# Changes to a minibinder against a Maribacter GIY-YIG protein

The target was a GIY-YIG domain-containing protein from Maribacter.

Target sequence: MRYYYVYMAQCADQSIYIGLTNDLERRTREHNYGLNDNSYTSRRRPVVIIWHQEFMQFEQAEKFEKRIKKWSRAKKMALANGDYDLLRLFSVCKNETNFKNKD

Starting binder: MDELFKELGLTEDEREIVEIMITLIIGQLGTIMRIIEERNEDKEEEIKELKKHIKIVIERLKKLVKFIIKVRKDNQ

This is the structural model for those sequences.
């Protein structure tokens, strides 16, 4: 039986990378020590896993990852901290800011 | 399910948050099922690990209930 993890990794520039893997330890090593110089995280080391969630089914992990990957950094951090009042607040503010920042 | 969310007066953003919270609860129940299926000869350690994850499920459930109550108060 195989298990899947959706995770949040905080990069050196404070950005949050969202990933999906079946092996958190291996993926963390790839982010920090892998030879792919063109990856998003290779230019932002060190990379630290700050949150993860285990799923039994790949489809559910993939849907969850796709949903939160689109979120702002503020919403990702609110979820990682389990602060759903703050997540609710950021959902309203993000929508207003997006309209004003179109240009 | 959508009828229940309508009766609670949730916005689309609030519905998404509730769906996320429920998804995390289901995910943690999956972790419990994995531990049960992984044959562990150390039953005392297995029980300790299960108790840890059950506490997480209970915490997430309490947060979900608290969130719904707060949203209802805000919406009157």
């Amino acid at each position: 039986m195989r298990y899947y993890y959706v995770y949040m990794a905080q990069c050196a520039d404070q950005s949050i990378y969202i990933g999906l893997t079946n092996d958190l330890e291996r993926r963390t090593r790839e982010h920090n020590y892998g030879l792919n110089d063109n990856s998003y995280t290779s230019r932002r080391r060190p990379v630290v896993i700050i949150w993860h969630q285990e799923f039994m089914q790949f489809e559910q992990a993939e849907k969850f990852e796709k949903r939160i990957k689109k979120w702002s950094r503020a919403k990702k951090m609110a979820l990682a901290n389990g602060d759903y009042d703050l997540l609710r607040l950021f959902s309203v503010c993000k929508n207003e800011t997006n309209f004003k920042n179109k240009d | 399910m959508d009828e229940l969310f309508k009766e609670l007066g949730l916005t689309e953003d609030e519905r998404e948050i509730v769906e996320i919270m429920i998804t995390l609860i289901i995910g943690q129940l999956g972790t419990i099922m994995r531990i049960i299926e992984e044959r562990n000869e150390d039953k005392e350690e297995e029980i300790k690990e299960l108790k840890k994850h059950i506490k997480i499920v209970i915490e997430r459930l309490k947060k979900l209930v608290k969130f719904i109550i707060k949203v209802r108060k805000d919406n009157q």

All structures and binding outcomes described here were predicted computationally, not measured.

1. The first step changed binder glutamate 14 to aspartate and methionine 21 to phenylalanine. Glu14 had formed a salt bridge with target Arg88, and Met21 had rested against target Tyr84. The variant was far inferior to the start by the score and could not be placed reliably. A shorter acid may have fallen short, or the ring may have crowded Tyr84.

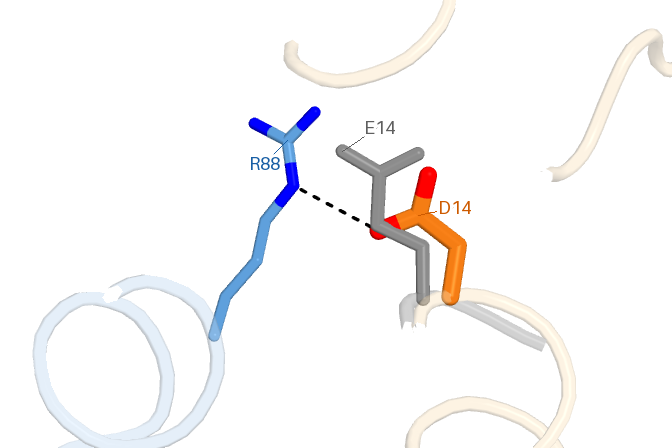
Glutamate 14 to aspartate beside target Arg88, with the old side chain gray, the new one orange and the target residue blue. The close-ups each come from a single predicted structure, whose polar contacts are dashed; only those that persist from model to model count as bonds in the text.

2. Glycine 30 to lysine came with arginine 60 to valine. Gly30 had grazed target Met56, while Arg60 had hydrogen-bonded to target Gln53. By the score this pair was far inferior, and its position on the target was uncertain. Valine's side chain cannot make that bond, and lysine may have lacked room.

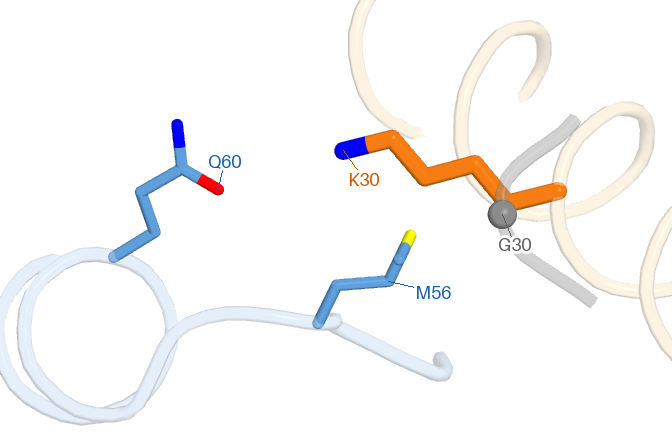
Glycine 30 to lysine, near target Met56 and Gln60.

3. Next came lysine 63 to arginine and aspartate 74 to threonine. Lys63 had touched target Tyr84 and hydrogen-bonded to the target's Gly82 backbone; Asp74 had paired with target Arg88. The result was inferior by the score. Arg63 preserved the lysine's contacts, whereas Thr74 touched Arg88 without a salt bridge, plausibly the costlier difference.

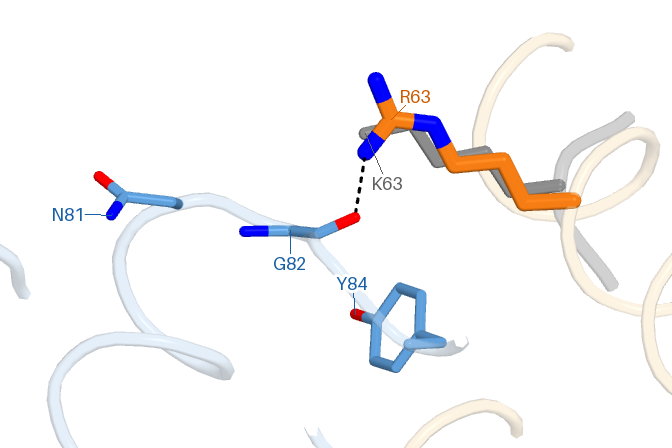
Lysine 63 to arginine, with target Asn81, Gly82 and Tyr84.

4. Glutamate 19 to aspartate accompanied threonine 23 to alanine. Glu19 had made a salt bridge to target Arg67, and Thr23 had contacted target Phe55 and Phe64. Superior by the score, this design became the current lead, carrying both changes forward. Asp19 kept the bridge and also lay against Arg67, while Ala23 retained only Phe64. Smaller side chains perhaps let the helix settle more snugly.

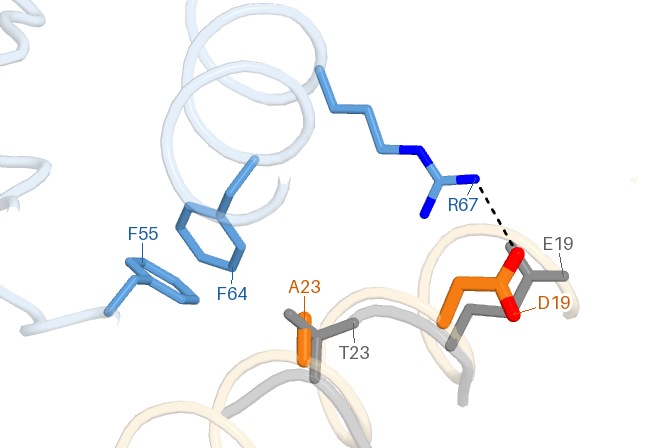
Threonine 23 to alanine and glutamate 19 to aspartate, with target Phe55, Phe64 and Arg67.

5. This step combined glutamate 16 to methionine with lysine 70 to leucine. Glu16 had brushed target Arg67 and Trp71, and Lys70 had leaned on target Asp85. The variant proved far inferior to the current lead by the score. No dependable arrangement emerged, possibly because each change removed a charge complementary to the nearby target surface.

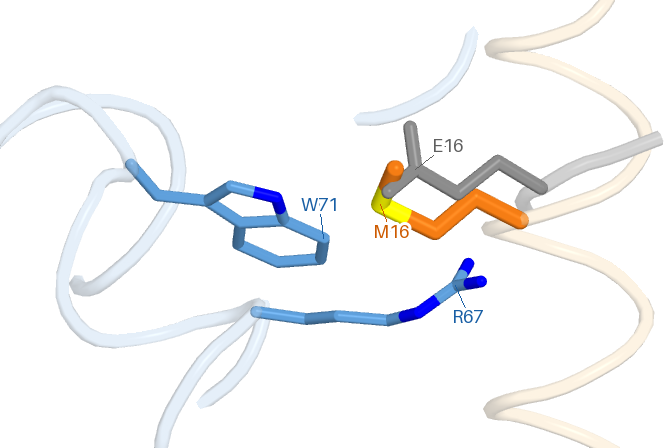
Glutamate 16 to methionine, beside target Arg67 and Trp71.

6. Isoleucine 20 to valine was paired with alanine 23 to leucine. Ile20 had nestled among target Phe64, Arg67, Trp71 and Leu79, with Ala23 also against Phe64. By the score, the pair was inferior. Val20 kept those neighbours and added target Ile68, and Leu23 reached the target's own Lys63. The added contacts did not explain the decline, though position 23 may prefer a small residue.

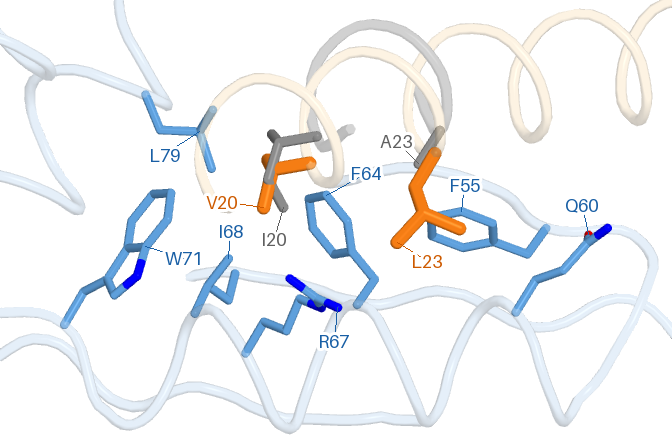
Isoleucine 20 to valine and alanine 23 to leucine, among target residues including Phe64, Arg67, Ile68 and Trp71.

7. Glycine 30 to alanine went with glutamate 37 to aspartate. Gly30 had lain at the edge of target Met56, and Glu37 against target Met1. This design was far inferior by the score. Ala30 met target Phe55 and Met56, and Asp37 hydrogen-bonded to target Tyr3. Target Gln53 traded its bond with binder Gln28 for one with the binder's Gly27 backbone, suggesting that the helix had shifted.

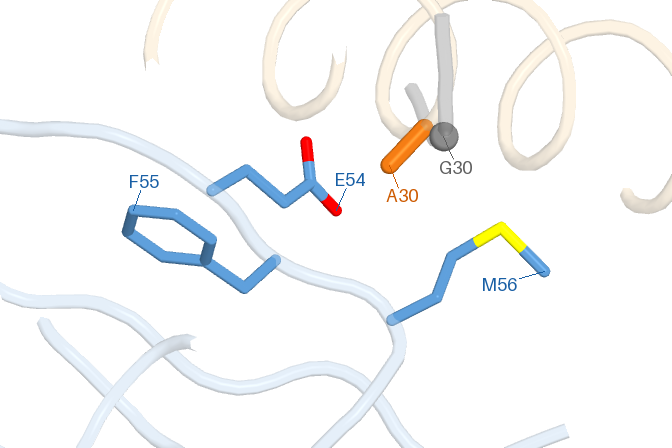
Glycine 30 to alanine, with target Glu54, Phe55 and Met56.

8. The changes here were aspartate 13 to glutamate and glutamate 14 to glutamine. Asp13 had touched target Ser91, and Glu14 had bridged to target Arg88. The outcome was inferior by the score. Glu13 gained a salt bridge to target Lys75, but Gln14 and binder Ile17 both lost Arg88, which probably outweighed that gain.

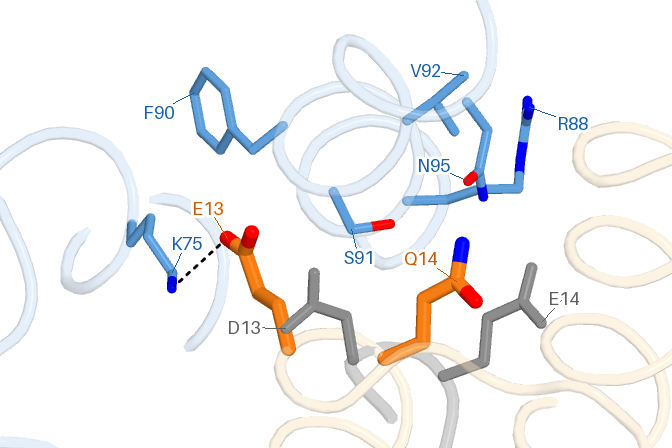
Aspartate 13 to glutamate and glutamate 14 to glutamine, with target residues including Lys75, Arg88 and Ser91.

9. Aspartate 13 to alanine and glycine 30 to arginine altered the contact with target Ser91 and the faint one with target Met56, respectively. The variant was far inferior by the score, with no trustworthy placement. Crowding at position 30 would fit the lysine and alanine results too, although each came with another change.

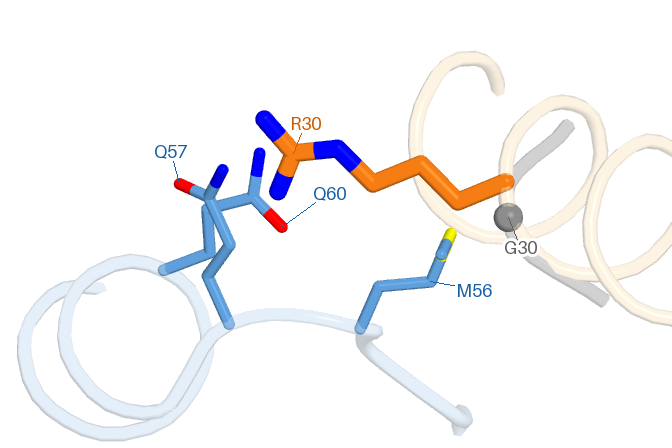
Glycine 30 to arginine, laid onto the earlier design's pose near target Met56, Gln57 and Gln60.

10. Glycine 27 to leucine was tried with lysine 63 to histidine. Gly27 had skimmed target Gln53, Glu54 and Phe55; Lys63 had engaged target Gly82 and Tyr84. By the score the result was far inferior. Leu27 pressed against Gln53 and Phe55, and His63 lost the Gly82 hydrogen bond. Binder Ala23 and Leu24 left target Phe64 and Trp51, respectively, as though the new leucine had wedged the helix away.

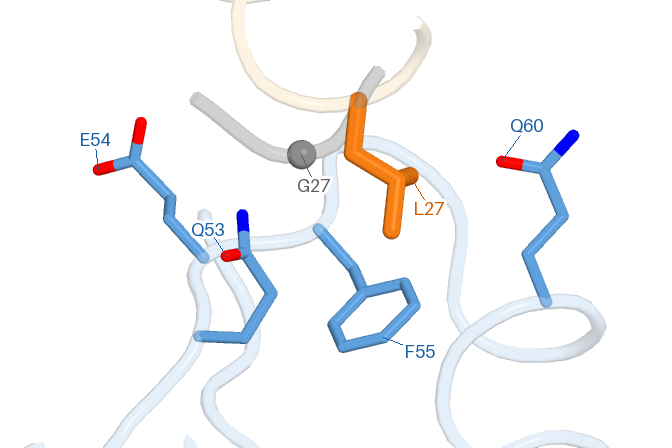
Glycine 27 to leucine, with target Gln53, Glu54, Phe55 and Gln60.

11. Aspartate 13 to glutamate returned, now with glutamate 14 to methionine, at the contacts with target Ser91 and Arg88. This combination was inferior by the score. Both new residues touched Ser91, but methionine could not replace the salt bridge to Arg88, a likely source of the decline.

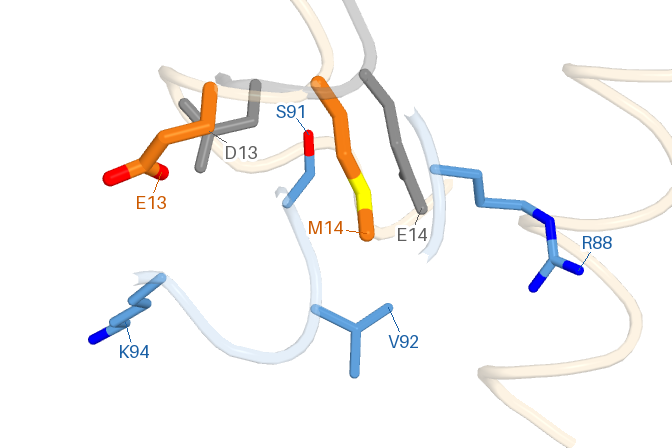
Aspartate 13 to glutamate and glutamate 14 to methionine, near target Arg88, Ser91, Val92 and Lys94.

12. Glutamate 14 to glutamine was joined by isoleucine 26 to methionine. Glu14 had paired with target Arg88, while Ile26 had scarcely reached target Gln60. The design came out inferior by the score. Gln14 only brushed target Ser91, and Met26 found no lasting partner. As with the other replacements at 14, glutamate's combination of charge and reach seemed to be missed.

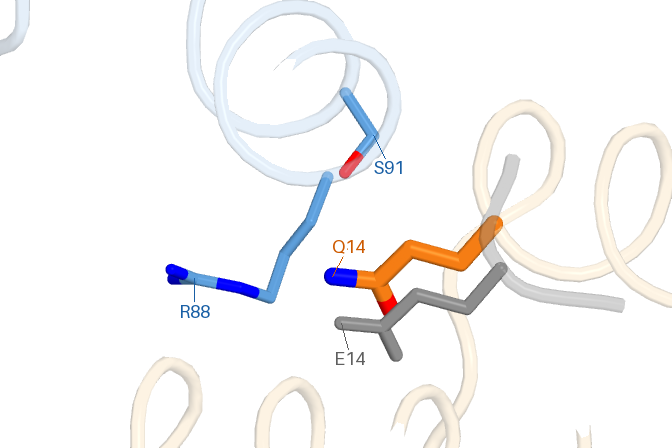
Glutamate 14 to glutamine, beside target Arg88 and Ser91.

13. Aspartate 13 to glycine came with leucine 24 to tyrosine. Asp13 had met target Ser91, and Leu24 had sat among target Trp51, Gln53 and Phe64. Far inferior by the score, the variant had no well-defined binding mode. Tyrosine may have overfilled that site, or glycine may have loosened the helix.

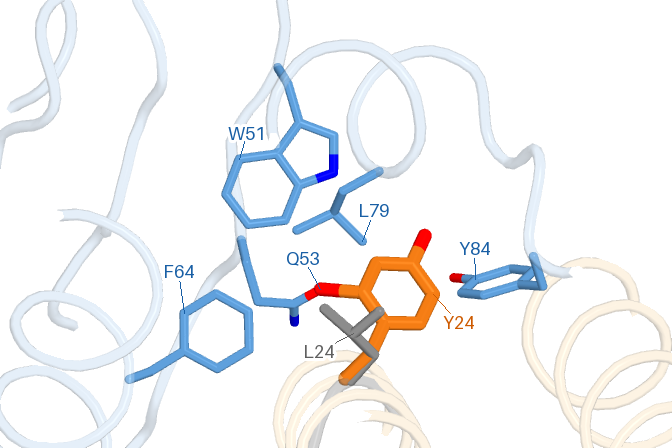
Leucine 24 to tyrosine, among target Trp51, Gln53, Phe64, Leu79 and Tyr84.

14. Glutamate 16 to methionine was combined with arginine 34 to lysine. Glu16 had lightly touched target Arg67 and Trp71; Arg34 had lain against target Tyr3 and bridged to target Glu54. By the score this was far inferior, and the modelled complex was unreliable. Lysine lacks arginine's flat hydrogen-bonding group, but Met16, shared with step 5, could equally have been responsible.

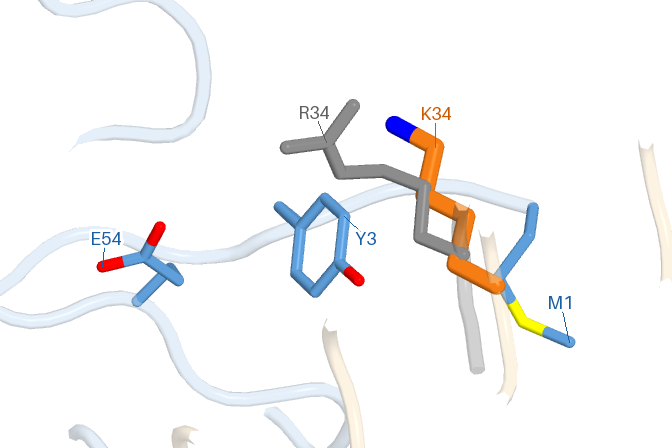
Arginine 34 to lysine, with target Met1, Tyr3 and Glu54.

15. Lysine 70 to aspartate and valine 71 to glutamine replaced residues resting on target Asp85 and Arg88, respectively. The pair was far inferior by the score. Asp70 put a negative charge beside Asp85, Gln71 hardly reached Arg88, and binder Asp74 lost its bridge to that arginine. Repulsion and lost contacts probably outweighed a new bridge from binder Lys66 to Asp85.

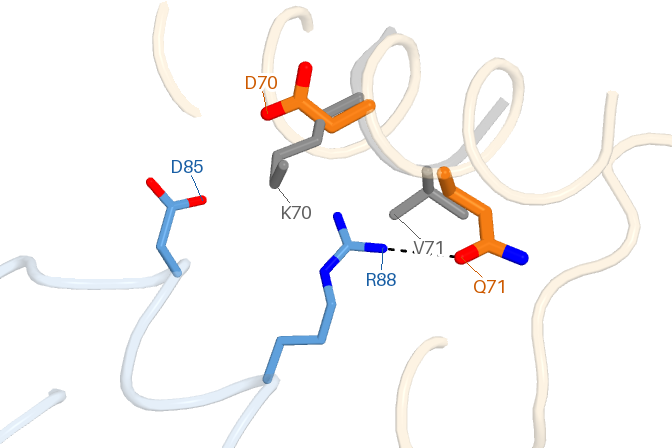
Lysine 70 to aspartate and valine 71 to glutamine, beside target Asp85 and Arg88.

16. Glutamate 45 to threonine and arginine 72 to histidine affected third-helix residues with no persistent target contact. The design was superior by the score and became the current lead, with both changes kept. Neither new residue engaged the target consistently, so the contacts left the gain unexplained.

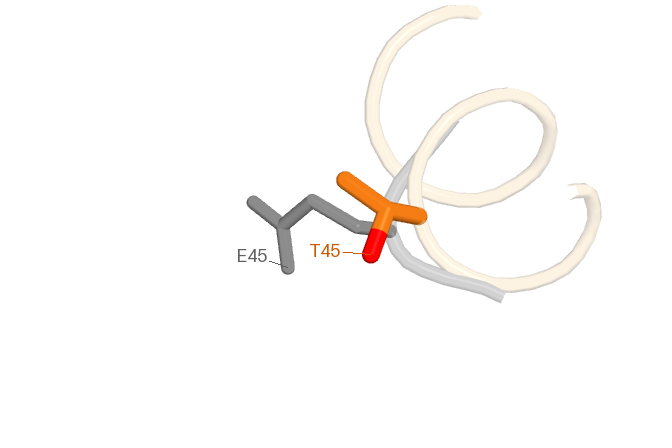
Glutamate 45 to threonine, with no target residue close enough to draw.

17. Lysine 43 to glutamate was made alongside valine 71 to threonine. Lys43 had lacked a regular target partner, while Val71 had rested on target Arg88. Against the current lead, the variant was far inferior by the score. Glu43 stayed unengaged and Thr71 still touched Arg88, so the contacts offered no explanation, though a nonpolar preference at 71 would also fit step 15.

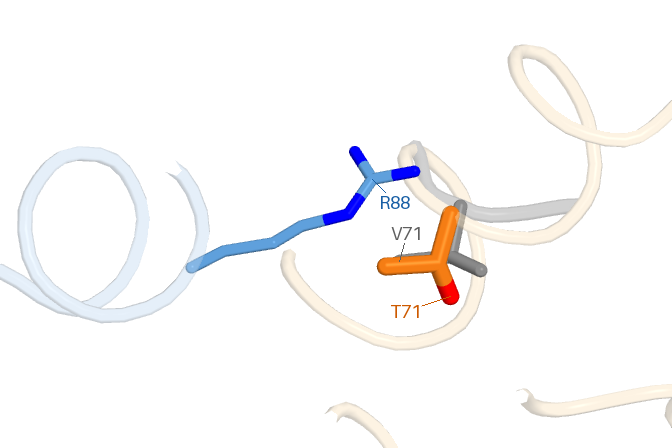
Valine 71 to threonine, beside target Arg88.

The best design came from step 16 and was far superior to the start by the score. It carried glutamate 19 to aspartate, threonine 23 to alanine, glutamate 45 to threonine and arginine 72 to histidine.

Final binder: MDELFKELGLTEDEREIVDIMIALIIGQLGTIMRIIEERNEDKETEIKELKKHIKIVIERLKKLVKFIIKVHKDNQ

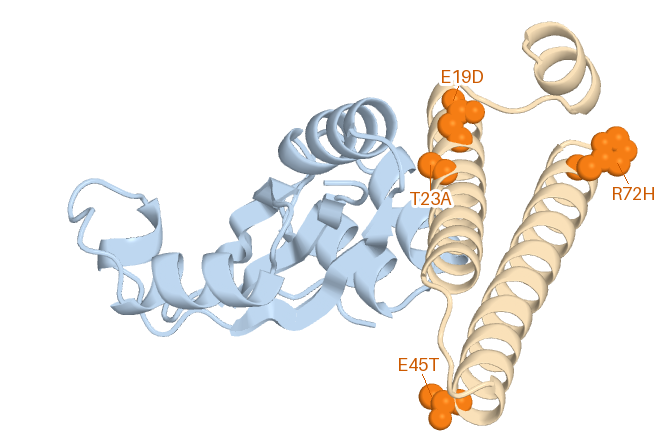
The final complex, with the target pale blue, the binder pale orange and side chains that differ from the start as orange spheres.

For this target, the predictions favored a nonpolar face on the binder's second helix, with Ile17, Ile20, Met21, Ala23 and Leu24 covering target Trp51, Phe64, Trp71, Leu79, Tyr84 and Leu87. Complementary binder charges bordered it: Glu14 and Asp74 for target Arg88, Asp19 for target Arg67, and Arg34 for target Glu54. Binder Gln28 and Arg60 hydrogen-bonded to target Gln53, and binder Lys63 to target Gly82, while binder Phe67 and Val71 lay against Arg88.

Because changes came in pairs, preferences at single positions remained inferences. On the binder, the predictions favored glutamate at 14 and 16, a short acid at 19 together with a small residue at 23, and glycine at 27 and 30, facing the target's Gln53 to Met56 stretch. They disfavored aromatic rings at 21 and 24, a polar residue at 71, an acid facing target Asp85, and the loss of either acidic partner of target Arg88.